# An antibody Fv against an IPExxxVDY family protein

A lone tryptophan on a helix is the most distinctive residue of this site on an IPExxxVDY family protein from Bacteroidota. The rest of the site mixes leucines and tyrosines with many acidic side chains.

Target sequence: MSAKITLDFVAYSDIAVLAVCAPMRDYRFIWHINNDLQYSFAQEPPFSWFHKKLKADYEFALFTCPNHEDIVILSNRNENVLLVPKLATVDFFIVFTDSADPKEVALWKNTLQKIQGVTLITQLQGKQLDDFQTILSDIEAQETERKKAEKQERKGF

Starting Fv: VH: QVQLQQSGAEVKKPGESLKISCEASGYSFRSYLRGWVRQMPGKGLEWMGIIYPRAGETRYSPPFQGQVTITADRSITTAYLEWSSLKASDTAMYYCARVKSSFNNKVFVPWGQGTLVTVSS VL: DIQMTQSPDSLAVSLGERATINCESSQTLLLRFINTNLLAWYQQKPGQPPKLLISWADNRYSGVPDRFSGSGSGTSFTLTISSLQAEDVAVYYCQQTFEEPSTFGQGTRLEIK

Numbering runs sequentially along each chain, not by an antibody scheme. Binder residues are labelled VH or VL, and unlabelled ones are the target's. All structures and binding changes here are computed predictions, not measurements. Each design is built on the current lead, initially the starting Fv, and compared with it.

## 1. VH R54G

VH R54, in CDR-H2, forms salt bridges with E44 and E143, packs against and makes a backbone hydrogen bond to E69, and lies near the like charge of K147. With glycine there, binding is expected to stay level with the current lead, which is kept.

The glycine only grazes N67, while VL N59 picks up D101 and K103. The arginine's salt bridges seem dispensable, perhaps because repulsion from K147 offsets them.

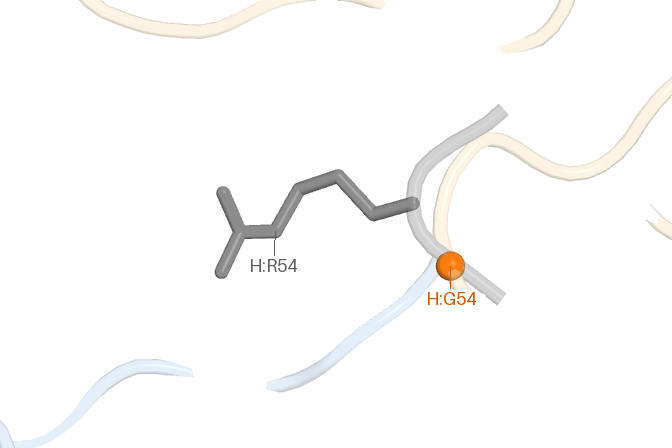
VH R54G, with the old binder laid onto the new pose and no target residue near enough to draw; close-ups show old side chains in gray, new ones in orange and target residues in blue. Only one of the repeated predictions is pictured each time, with dashes for its possible hydrogen bonds; the text follows the consensus of the predictions, so the two can differ.

## 2. VH R98I

VH R98, in CDR-H3, forms a salt bridge with D98. Against the current lead, the isoleucine design is predicted to be weaker, and it is dropped.

Isoleucine finds no steady partner, and VH S28 and VH F29 lose their holds on D98 and T97. A hydrocarbon cannot pair with a carboxylate, and new contacts elsewhere apparently fail to compensate.

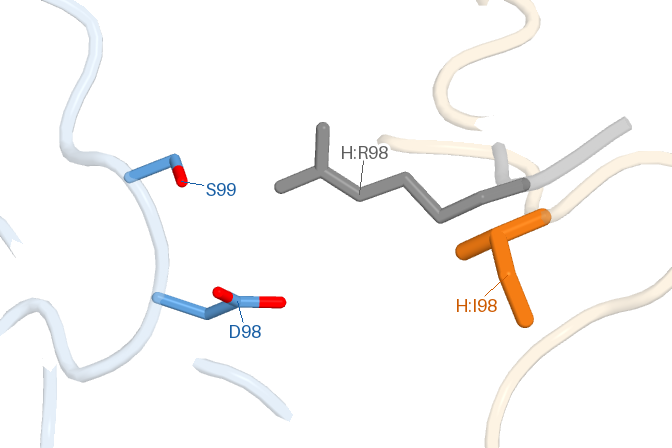
VH R98I beside target D98 and S99.

## 3. VH F103Y

VH F103, in CDR-H3, nestles against L37, Y39, L107 and the site's tryptophan, W108, with a backbone hydrogen bond to Y39. The swap is predicted to be highly detrimental to binding and is not kept.

No reliable pose emerges, so there are no new contacts to read. Tyrosine adds only a hydroxyl, which this greasy pocket may have no room or partner for.

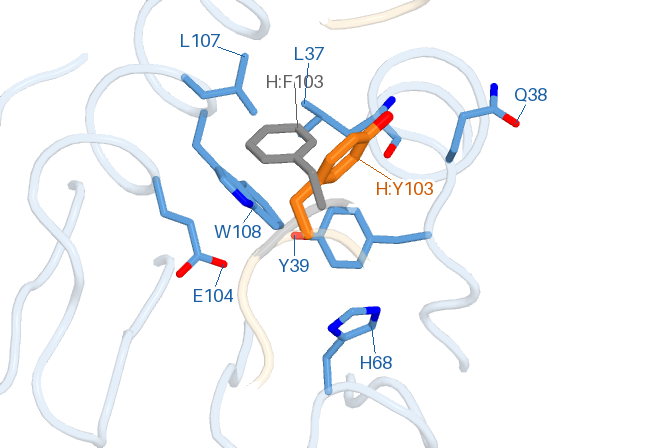
VH F103Y among target L37, Q38, Y39, H68, E104, L107 and W108.

## 4. VH R98Q

This swap puts a neutral, polar side chain in place of the arginine paired with D98. Binding is expected to decrease relative to the current lead, so VH R98 stays.

Glutamine just brushes D98. Since both polar and hydrophobic replacements fall short, the arginine's charge and reach probably matter.

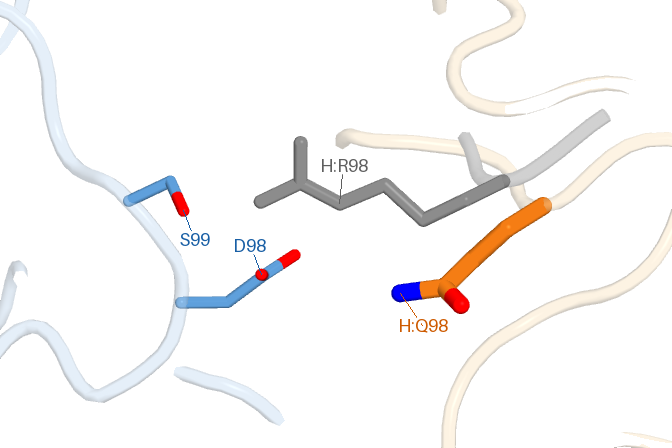
VH R98Q beside target D98 and S99.

## 5. VH S31P

VH S31, in CDR-H1, hydrogen-bonds to D98. The proline design is predicted to bind more strongly and becomes the current lead.

Proline itself only skims E69. VH Y32 now rests on D98 and VL N59 on K103, while VH S28 and VH F29 lose hydrogen bonds and VH L33 leaves E69. Because proline restricts the backbone, the gain may come from holding CDR-H1 in a suitable shape.

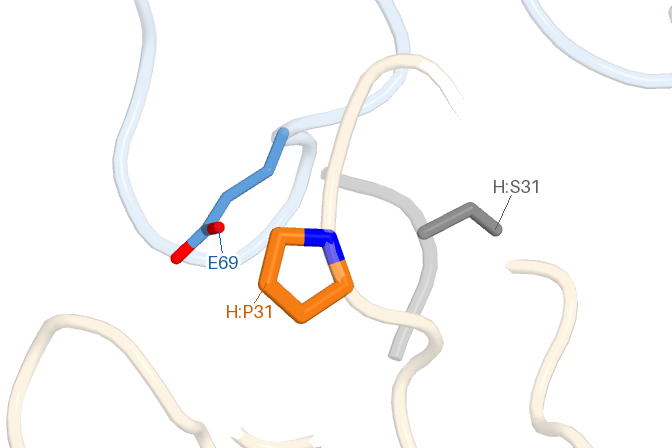
VH S31P near target E69, with the old binder laid onto the new pose.

## 6. VL I34V

VL I34, in CDR-L1, lies against L107. Shortening it to valine is predicted to harm binding, and the swap is discarded.

Valine makes only glancing contact with L107 and T111, and VH R54 lets go of T64 and P66. The missing carbon is probably needed to pack snugly against the helix.

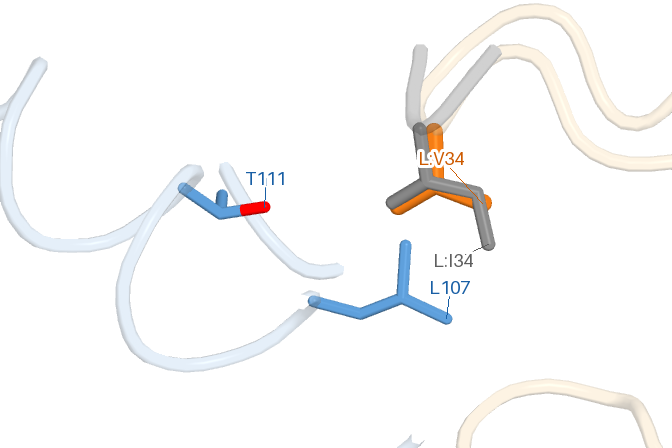
VL I34V facing target L107 and T111.

## 7. VL S55R

VL S55, a framework residue, only just reaches D101. With arginine there, binding is expected to fall sharply, so the current lead stands.

The arginine does form a salt bridge with D101, and VL W56 gains packing on E104, so the contacts do not explain the loss. One possibility is that the long side chain crowds a spot suited to a small one.

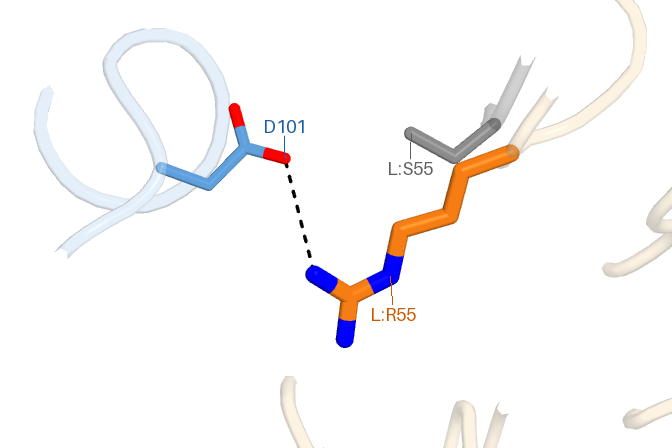
VL S55R next to target D101.

## 8. VH K100P

VH K100, in CDR-H3, hydrogen-bonds to the backbone of D98 and S99 and forms a salt bridge with E104. The proline design is predicted to be far weaker than the current lead and is set aside.

Its pose is too uncertain to interpret. Proline removes the charged amine and could also distort the loop carrying VH F103; the two effects cannot be separated here.

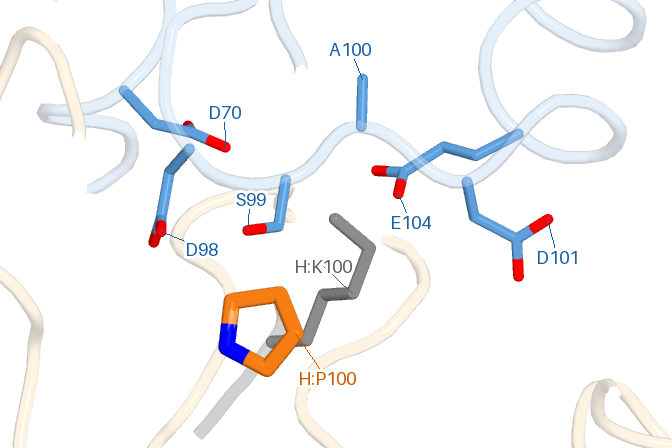
VH K100P with target D70, D98, S99, A100, D101 and E104.

## 9. VH F103Y

The tyrosine swap returns, now alongside VH S31P. In this lead, VH F103 packs against L37, Y39, L107 and W108, with backbone hydrogen bonds to Y39 and H68. The change is again predicted to be very damaging and is not kept.

This time there is a pose to examine. Tyrosine keeps its packing on Y39 and L107 and the bond to H68, but loses L37, W108 and the bond to Y39. VL F33 also comes off L37. The hydroxyl seems to stop the ring from seating fully.

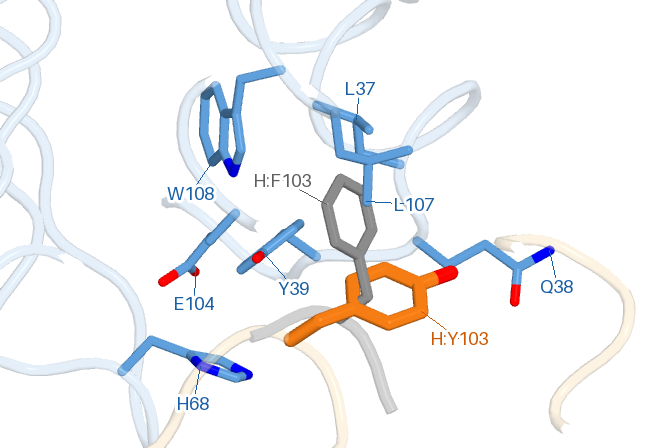
VH F103Y in the VH S31P background, among target L37, Q38, Y39, H68, E104, L107 and W108.

## 10. VH L33I

VH L33, in CDR-H1, has only marginal contact with N67. With isoleucine, binding is expected to increase, and VH S31P/L33I becomes the current lead.

The contact with N67 stays marginal. VH R30 gains a hydrogen bond to the E69 backbone, while VH R54 releases E44 and T64. The benefit is probably indirect, with a beta-branched side chain helping to position the loop.

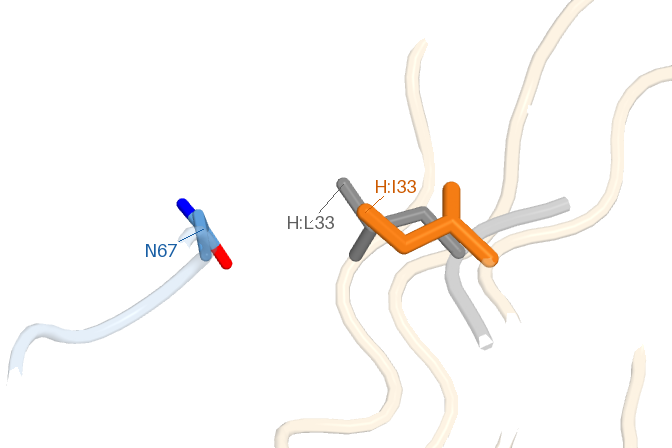
VH L33I near target N67.

## 11. VH R30D

VH R30, in CDR-H1, packs against E69, hydrogen-bonds to its backbone and forms a salt bridge with E143. Reversing its charge gives weaker predicted binding, so the arginine stays.

The aspartate ends up near the like charge of E44, and the pose shifts. VH Y32 and VH I33 gain backbone bonds to E69, but VH F29 slips off L136 and I139. Losing a salt bridge and adding repulsion likely unsettles the neighbouring hydrophobic contact.

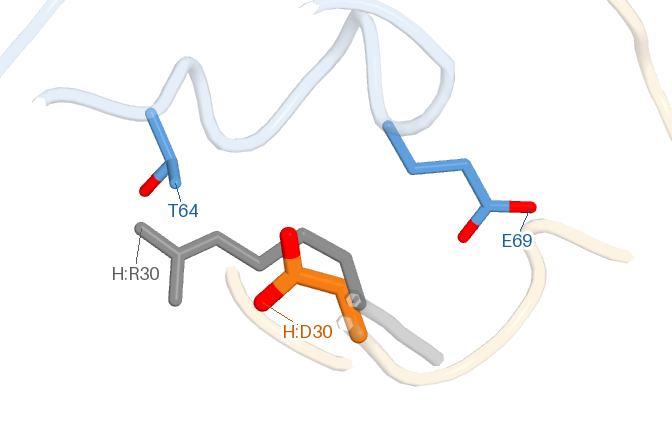
VH R30D with target T64 and E69, the old binder laid onto the new pose.

## 12. VH A55E

VH A55, in CDR-H2, has no consistent target contact in the current lead. Glutamate is predicted to be neutral for binding and is not carried forward.

It sits near the like charge of E69, and VL W56 gains a hydrogen bond to D101. This position may be exposed enough for water to screen the repulsion.

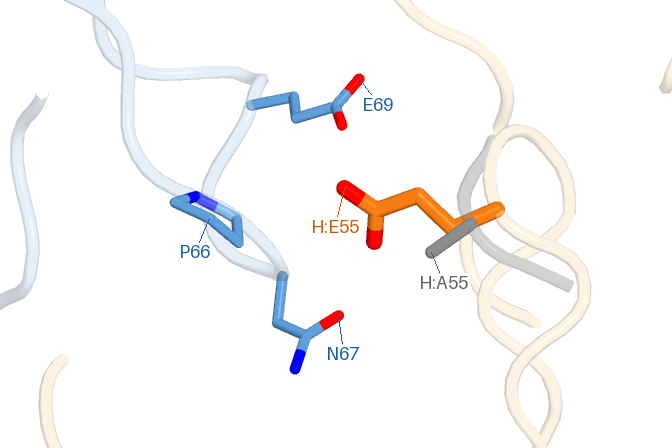
VH A55E near target P66, N67 and E69.

## 13. VH F29V

VH F29, in CDR-H1, packs among Y12, V72, T97, L136, I139 and E140. With valine, binding is expected to drop steeply, and the current lead is retained.

Valine touches only E140, through packing and a backbone hydrogen bond, and VH R30 loses its bond to E69. Valine is likely too small to fill this largely hydrophobic pocket, and salt bridges gained by VH R54 and VH R98 do not make up for it.

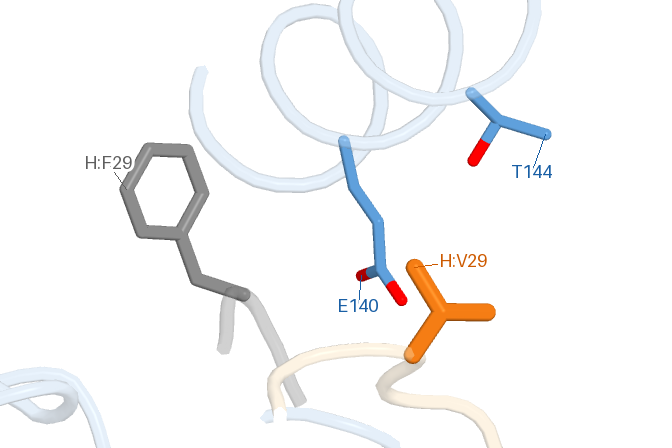
VH F29V with target E140 and T144, the old binder laid onto the new pose.

## 14. VH I33V

VH I33 lightly touches N67. The valine design is predicted to be about equivalent to the current lead, so isoleucine stays.

Valine has no lasting target contact. It shares isoleucine's beta branch, which fits the idea that this position acts through loop shape.

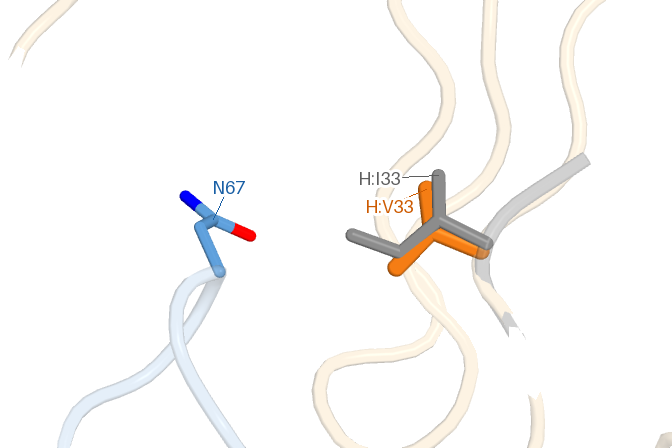
VH I33V near target N67.

## The overall best design

The best design is VH S31P/L33I, with a confidently modelled interface and stronger predicted binding than the starting Fv.

Final sequence: VH: QVQLQQSGAEVKKPGESLKISCEASGYSFRPYIRGWVRQMPGKGLEWMGIIYPRAGETRYSPPFQGQVTITADRSITTAYLEWSSLKASDTAMYYCARVKSSFNNKVFVPWGQGTLVTVSS VL: DIQMTQSPDSLAVSLGERATINCESSQTLLLRFINTNLLAWYQQKPGQPPKLLISWADNRYSGVPDRFSGSGSGTSFTLTISSLQAEDVAVYYCQQTFEEPSTFGQGTRLEIK

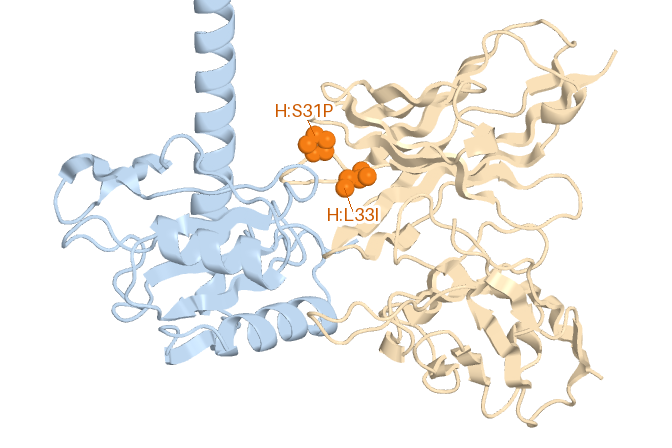
The whole final complex, target in pale blue and binder in pale orange, with side chains that differ from the start as orange spheres.

## What this target wants

The predictions favor phenylalanine in two hydrophobic pockets: VH F29 against Y12, V72, L136 and I139, and VH F103 against L37, Y39, L107 and W108. Shrinking the first to valine or adding a hydroxyl to the second is very costly in the models. Nearby, L107 prefers isoleucine to valine at VL 34.

They also favor positive side chains at particular acidic spots: VH R30 at E69 and E143, VH R98 at D98, and VH K100 at D70 and E104. Charge pairing is no general recipe, however, since VH R54 appears dispensable, VH 55 tolerates glutamate, and arginine at VL 55 is best avoided despite its salt bridge.

In CDR-H1, the predictions favor proline at VH 31 and isoleucine or valine at VH 33, probably for loop shape. They argue against proline at VH 100, aspartate at VH 30 and uncharged replacements at VH 98.